# Substitutions in a minibinder against a bacterial Roadblock/LAMTOR2 domain-containing protein

Target sequence: MPFKAILKTLVEKTRGATGAILLDWEGEAVADFSKISDIDLPAIGAHKDIILNRTRDALTRLKGENMSPNAFIGDGVKTIGISTELAKIALSTIKEGYYLVVTMEKNKPLGMAFFESKKAIKDIEREMG

Starting minibinder: RLVPVLVTLNEPDDPSFFNPERYDVDNPDAFPESFDPDDPDAVRAARILSQRPDIESARAWRHPETGTVAILMVFRIPN

Computed backbone of the complex, before any changes:
Amino acid sequence: MPFKAILKTLVEKTRGATGAILLDWEGEAVADFSKISDIDLPAIGAHKDIILNRTRDALTRLKGENMSPNAFIGDGVKTIGISTELAKIALSTIKEGYYLVVTMEKNKPLGMAFFESKKAIKDIEREMG
Amino acid sequence: RLVPVLVTLNEPDDPSFFNPERYDVDNPDAFPESFDPDDPDAVRAARILSQRPDIESARAWRHPETGTVAILMVFRIPN
């Protein structure tokens, strides 16, 4: 499956990455790859959803607080970095409401994950058509 | 518990925009010197976000050349 191969390459190129998940607009996994056996990707996914909902709500309210909405917030979120007790999560948005999640060891910076994610997204979008 | 979340908006598509060795959610001072923490919209955003009961603290920056916005929110998440 071409998506899983793209995720595998992403994880292998990203020092400190432990896994990756491609999610559709409903939040369902299209593909995943994990470097370490049996990381609980569903539990990480649930924790991510709580944080995403809080983040989305906060940004929506900020836009409504008489900010200069077009000059500051723009059309949407491109990346979200989350620091949990066990891991870091790098989330990147894709076209059509899909998004890419990379899980990282706590002691590694997220910059490499976002750097490699942007390259992987080009391949993912090509496969999506 | 406290969960740091770093959001970016309006960033260029260039992968090298992120510094692979420095950019991090746990280090709010890891942004390049070109990000402006004193941008008036960034200061206002940080103030508004910090007033939320579920946010322990918030900071924001704007890149004056690209318009990229970075927002760091430390959420209070119940156990």

All structures and binding outcomes here were computed, and none was measured at the bench.

## 1. P78I

The binder's Pro78, in a loop, only grazed the target's Arg54. Computed against the starting design, the first incumbent, P78I was flat for binding. Isoleucine made no lasting contact, suggesting that this position contributed little.

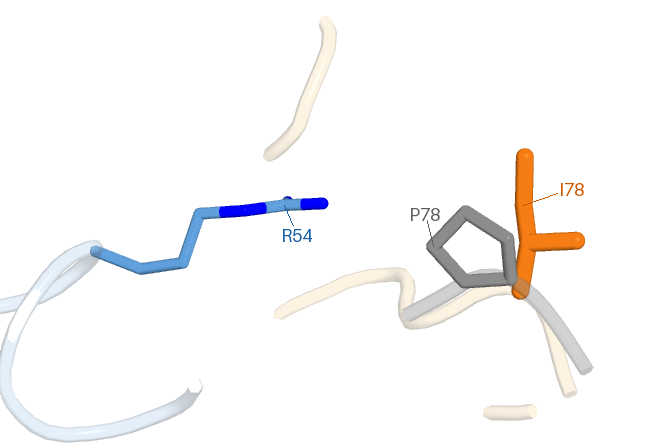
P78I near Arg54, with the old side chain gray, the new one orange and target residues blue. The close-ups each come from a single predicted structure, whose polar contacts are dashed; some don't hold up in repeat predictions, and the text doesn't count them.

## 2. P20A and F75I

Binder loop residue Pro20 lay against the target's Met112 and Phe115, with a backbone hydrogen bond to Met112, while binder Phe75 met target Arg54. P20A and F75I, placed in the incumbent, left predicted binding about where it was. Both smaller side chains kept those contacts, so neither ring seemed essential.

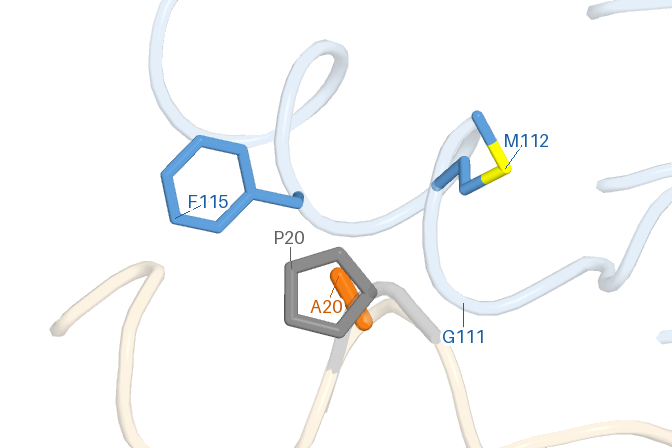
P20A beside target Gly111, Met112 and Phe115.

## 3. V69E

Val69, on the binder's third strand, rested on the target's Phe72. For predicted binding, V69E was beneficial, and the variant became the incumbent. Glutamate formed a salt bridge with target Lys63, and binder Asn10 gained a backbone hydrogen bond to target Gly76. A polar partner for this part of the target probably outweighed some lost packing on Phe72.

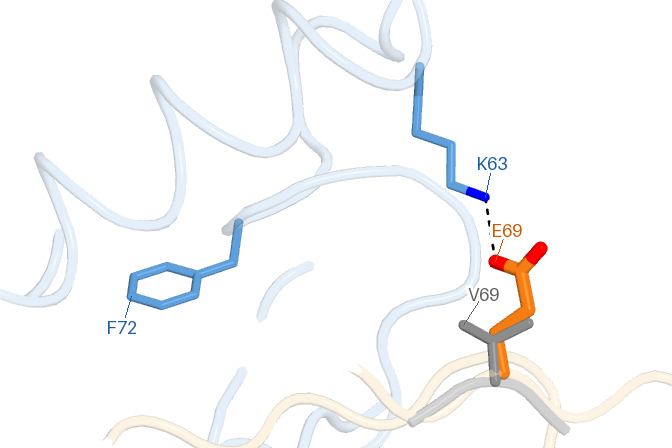
V69E with target Lys63 and Phe72.

## 4. E69V and I77V

Binder Glu69 paired with target Lys63, and Ile77, on the same strand, leaned on target Ile51 and Arg54. The variant with E69V and I77V behaved as a compromised binder in the prediction. Val69 returned to Phe72 without the salt bridge, and the shorter Val77 scarcely reached its partners. Either loss could have mattered.

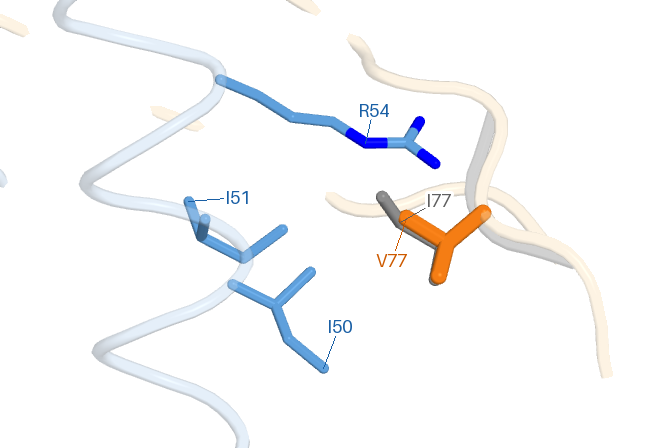
I77V near target Ile50, Ile51 and Arg54.

## 5. V3I

Val3, on the binder's first strand, touched target Ile51. Computed against the incumbent, V3I was neutral for binding. Isoleucine met the same residue, its extra carbon apparently finding nothing more to bury.

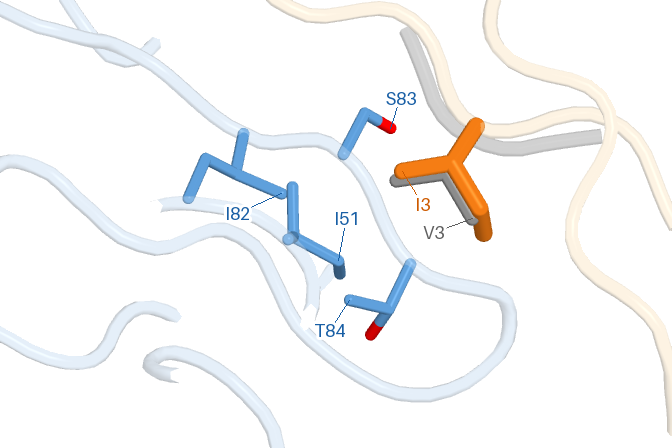
V3I with target Ile51, Ile82, Ser83 and Thr84.

## 6. E11K

Binder loop residue Glu11 contacted target Lys78 and formed a salt bridge with Lys118. Introducing E11K shifted predicted binding unfavorably. Lysine held no steady contact, and the salt bridge from binder Asp13 to Lys78 also disappeared. The two target lysines probably repelled the added positive charge.

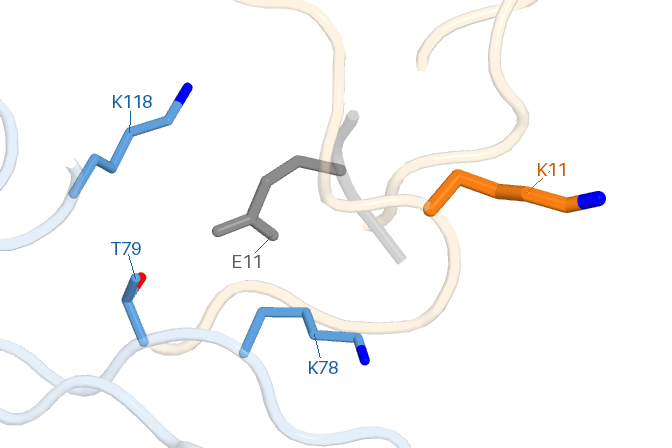
E11K near target Lys78, Thr79 and Lys118.

## 7. L9F and Y23F

Leu9, on the binder's first strand, sat against target Gly76 and Val77. Binder loop residue Tyr23 lay on target Gly111 and Phe114, with a backbone hydrogen bond to Gly111. As far as modelled binding went, L9F with Y23F was beneficial, and both joined V69E in the incumbent.

Phe9 additionally reached target Leu59, Phe72 and Ile73, while Phe23 kept the tyrosine's contacts. Binder Asp41 gained hydrogen bonds to target Ser68. Fuller occupation of a hydrophobic patch by Phe9 was a plausible cause, although neither substitution was tried alone.

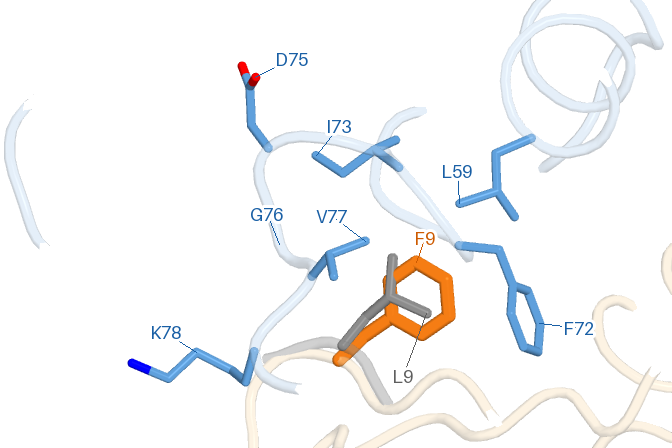
L9F among target Leu59, Phe72, Ile73, Gly76 and Val77.

## 8. D54E and E69Y

Binder loop residue Asp54 formed a salt bridge with target Arg54. In the new incumbent, Glu69 lay against target Ala71 and Phe72 and hydrogen-bonded to the Phe72 backbone. The variant carrying D54E and E69Y was predicted to be a severely compromised binder. Glu54 hardly met the arginine despite keeping its charge, and Tyr69 retained only packing on Phe72. Both polar interactions may have depended on a precisely placed carboxylate.

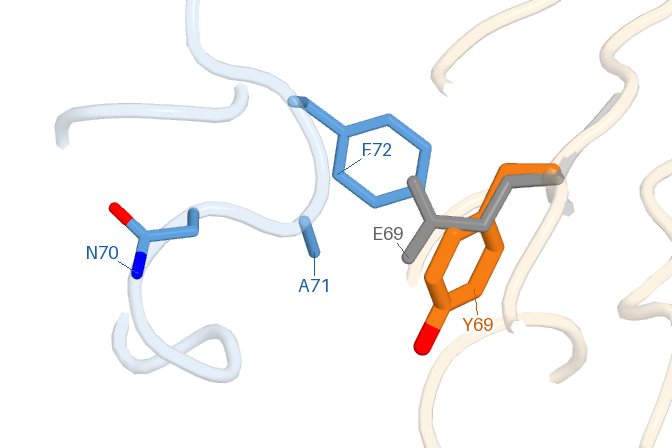
E69Y beside target Asn70, Ala71 and Phe72.

## 9. R22K

Arg22, in a binder loop, had no persistent target contact. Computed against the incumbent, R22K was strongly negative for binding. Lysine made no steady contact either, and binder Asp26 even gained a salt bridge to target Lys106. The contacts did not explain the result.

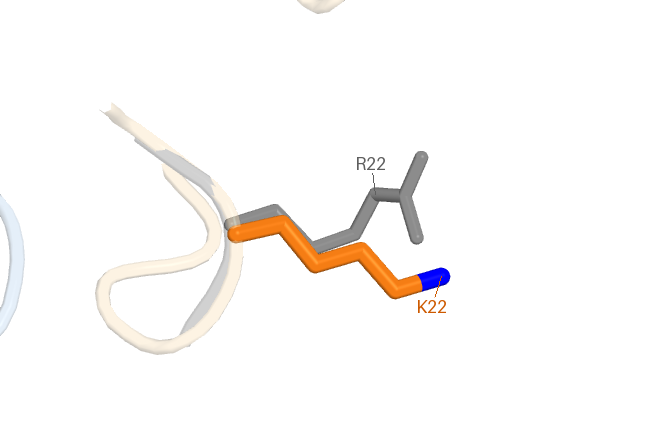
R22K, with no target residue close enough to be drawn.

## 10. P4K and R22K

Pro4, on the binder's first strand, touched target Ser83 and shared a backbone hydrogen bond with it, while binder Arg22 stood clear. Together, P4K and R22K left predicted binding essentially unchanged. Lys4 lost the packing but kept the hydrogen bond, and Lys22 again had no partner. Either P4K compensated in some unseen way, or the large penalty for R22K alone was unreliable.

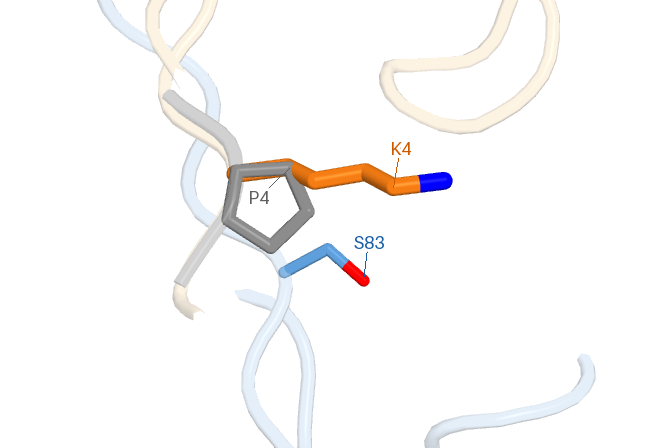
P4K beside target Ser83.

## 11. V5I and I48E

Binder strand residue Val5 contacted target Ile82, and Ile48, in the binder's helix, met target Leu62 and Glu65. For predicted binding, V5I with I48E was detrimental. Ile5 added contact with target Ile51, but Glu48 kept only Leu62, and binder Phe9 lost target Phe72 and Ile73. A carboxylate probably fitted poorly between a leucine and another acid, though its effect was not isolated.

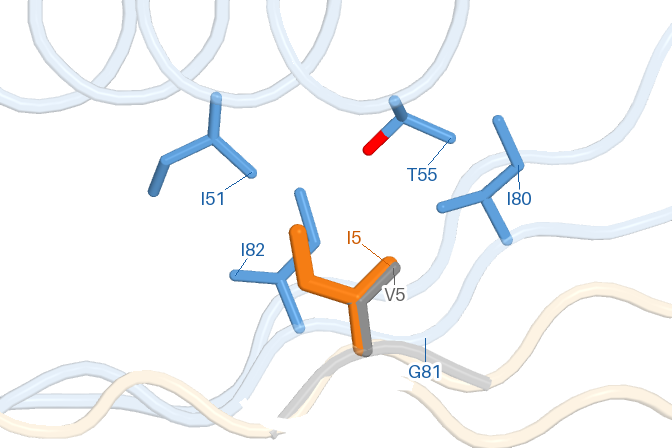
V5I with target Ile51, Thr55, Ile80, Gly81 and Ile82.

## 12. E21K and F23L

In the binder's loop, Glu21 brushed target Pro109 and Met112, while Phe23 covered target Gly111 and Phe114. The variant with E21K and F23L behaved as a weaker binder in the model. Lys21 made no steady contact, and Leu23 held Gly111 but lost Phe114. Since tyrosine and phenylalanine both reached Phe114, the missing aromatic ring was a likely contributor, though the charge reversal could also have counted.

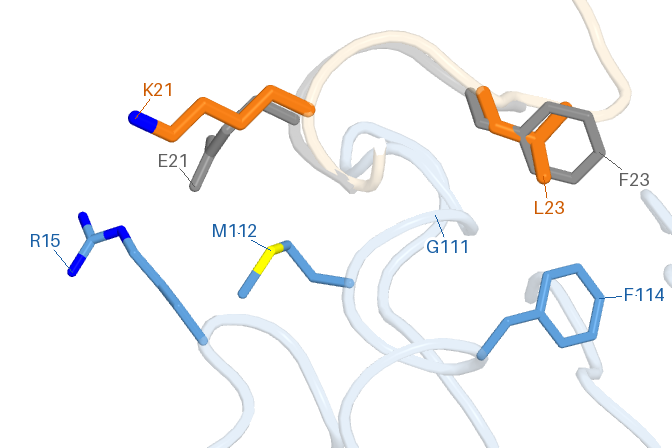
F23L and E21K with target Arg15, Gly111, Met112 and Phe114.

## 13. T8E and L49S

Binder Thr8 paired through its backbone with target strand residues Lys78 and Thr79, and its hydroxyl also bonded to Thr79. Binder helix residue Leu49 rested on target Ala58 and Leu62. Computed against the incumbent, T8E with L49S was strongly negative for binding. The model could not place the binder with confidence, so no new contacts could be assigned. Removing both a hydroxyl at the strand pairing and a hydrophobic anchor may have undermined the fit.

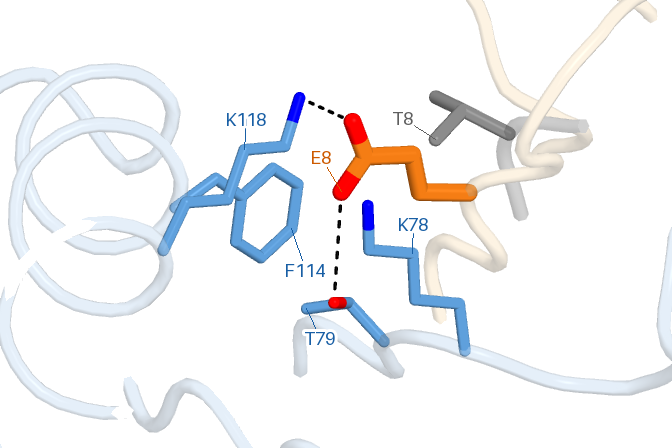
T8E with target Lys78, Thr79, Phe114 and Lys118.

## 14. E11H and A42K

Binder Glu11 touched target Lys78 and paired with Lys118, while Ala42, in the binder's helix, abutted target Phe72. E11H and A42K shifted predicted binding sharply for the worse. His11 only skimmed the lysines, and Lys42 lost Phe72. As with E11K, removing the acid probably hurt, and a long, charged side chain may have been ill suited to the alanine's site.

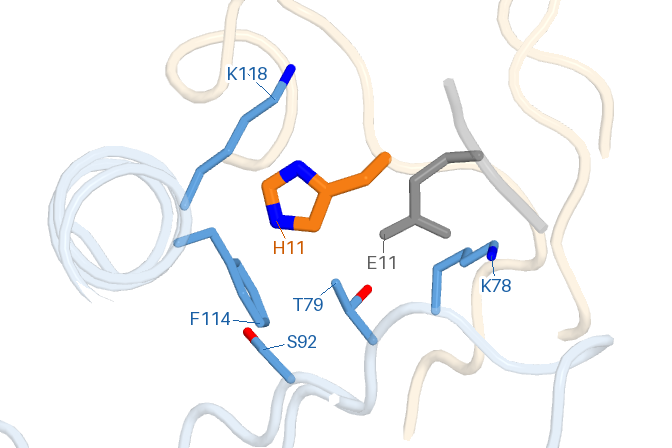
E11H near target Lys78, Thr79, Phe114 and Lys118.

## 15. L49V and R52Y

Binder Leu49 touched target Ala58 and Leu62, and binder loop residue Arg52 lay on Ala58 while forming a salt bridge with target Asp57. In terms of expected binding, L49V with R52Y was detrimental. Val49 no longer reached Ala58, and Tyr52 exchanged the salt bridge for packing on target Arg61. That contact apparently did not repay the two losses.

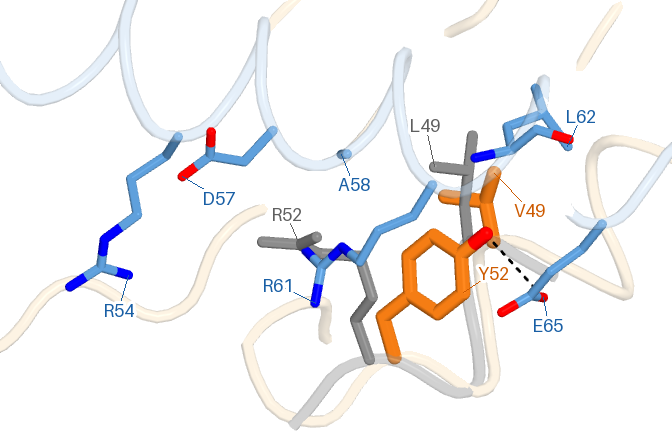
R52Y and L49V with target Asp57, Ala58, Arg61 and Leu62.

## 16. L6M

Leu6, on the binder's first strand, met target Gly81 through a backbone hydrogen bond. Variant L6M was predicted to be a poorer binder. The bond survived, but elsewhere binder Phe9 lost target Phe72 and binder Asp41 lost its bond to the target's Ser68 backbone. Any effect was probably indirect, perhaps through the binder's own packing.

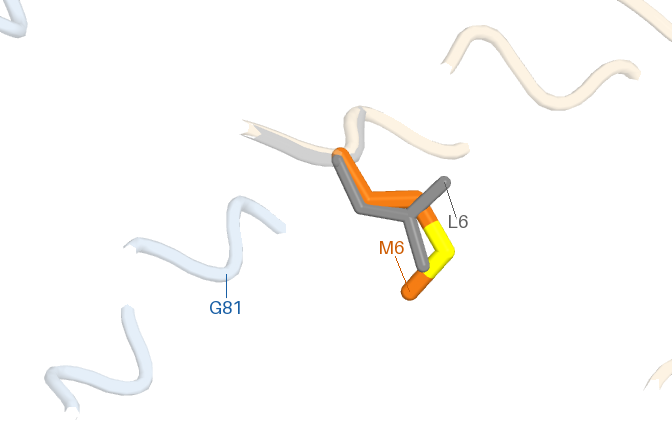
L6M opposite target Gly81.

## 17. E69V

Binder Glu69 touched target Ala71 and Phe72 and bonded to the Phe72 backbone. Computed against the incumbent, E69V alone was negative for binding. Valine kept only the packing on Phe72, much as tyrosine had. With no Lys63 salt bridge in this incumbent, glutamate's advantage seemed to lie more broadly in polar contact with this region.

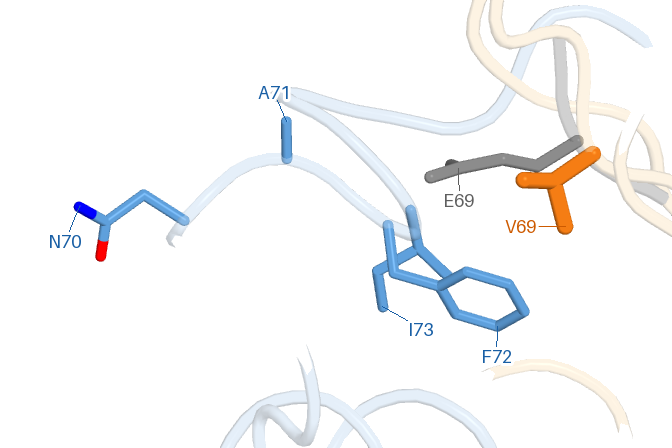
E69V beside target Asn70, Ala71, Phe72 and Ile73.

## 18. P15A and F75Y

Binder loop residue Pro15 lay against target Phe115 and Lys118, and binder strand residue Phe75 against target Arg54. Placed in the incumbent, P15A and F75Y greatly weakened predicted binding. Ala15 traded its packing for a backbone hydrogen bond to Lys118, while Tyr75 added contact with target Ile51 and hydrogen bonds to target Thr55. These gains did not explain the decline; a looser loop or the cost of burying a hydroxyl might have.

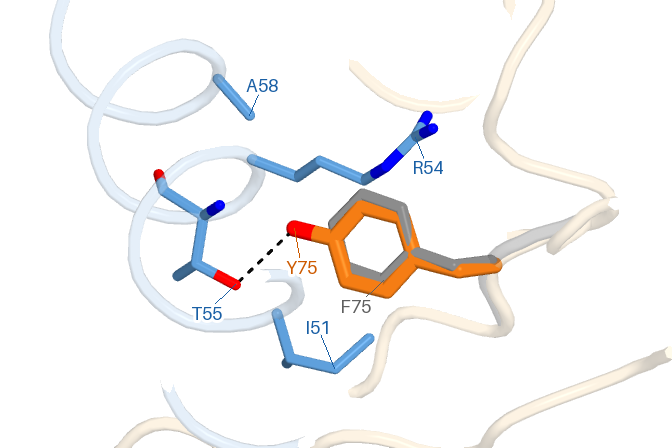
F75Y with target Ile51, Arg54, Thr55 and Ala58.

## 19. D13Q and D41N

Binder loop residue Asp13 grazed target Lys118. Asp41, in the binder's helix, touched target Met67, Ser68, Ala71 and Phe72 and hydrogen-bonded to Ser68. For modelled binding, D13Q with D41N was detrimental. Gln13 remained peripheral, while Asn41 lost Met67 and Ser68. The broken hydrogen bonds were the more visible explanation, although both substitutions also removed negative charge.

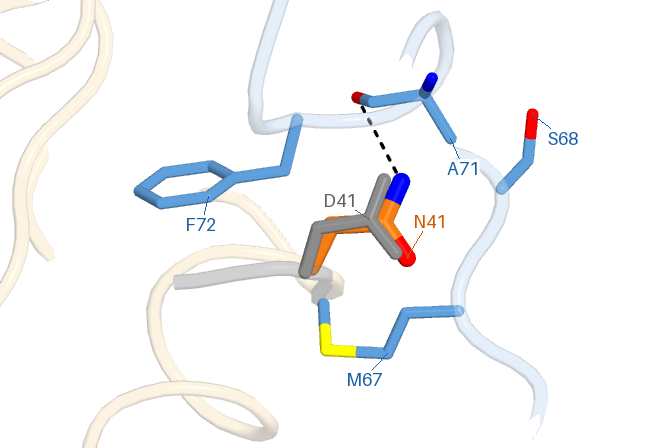
D41N with target Met67, Ser68, Ala71 and Phe72.

## The final design and what the target favors

The best design came from trial 7 and carried L9F, Y23F and V69E. It was predicted to bind far better than the starting design, with a confidently modelled interface.

Final sequence: RLVPVLVTFNEPDDPSFFNPERFDVDNPDAFPESFDPDDPDAVRAARILSQRPDIESARAWRHPETGTEAILMVFRIPN

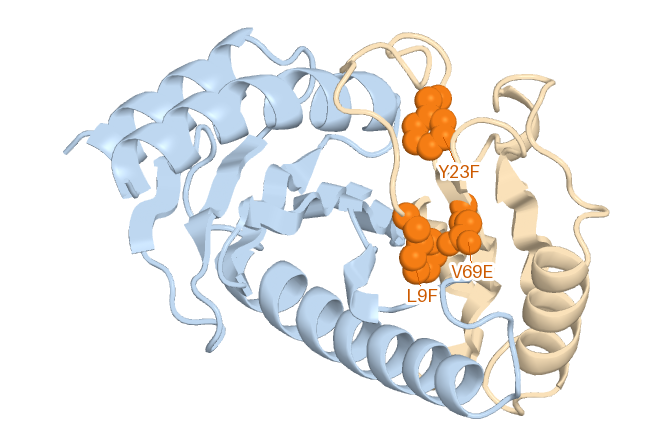
The final complex, with the target pale blue, the binder pale orange and substituted side chains as orange spheres.

The predictions favored a binder strand, from Pro4 to Thr8, hydrogen-bonded along target residues Lys78 to Ser83, with hydrophobic support on either side. They favored phenylalanine at binder position 9 for the patch around target Leu59, Phe72 and Ile73, and an aromatic ring at 23 against target Phe114. The best design also kept binder Ala42, Ile48 and Leu49 against target Phe72, Leu62 and Ala58, and binder Pro15 against target Phe115.

Among polar contacts, the clearest preferences were binder Glu69 beside the target's Phe72 loop and binder Glu11 beside target Lys78 and Lys118. Evidence from paired substitutions also supported binder Asp41, Arg52 and Asp54, facing target Ser68, Asp57 and Arg54 respectively.

Binder positions 3 and 78 tolerated isoleucine. The predictions argued against a positive charge at 11, valine at 69 and methionine at 6, and less directly against shortening or charging the helix's hydrophobic side chains. Extra contacts alone did not ensure better predicted binding.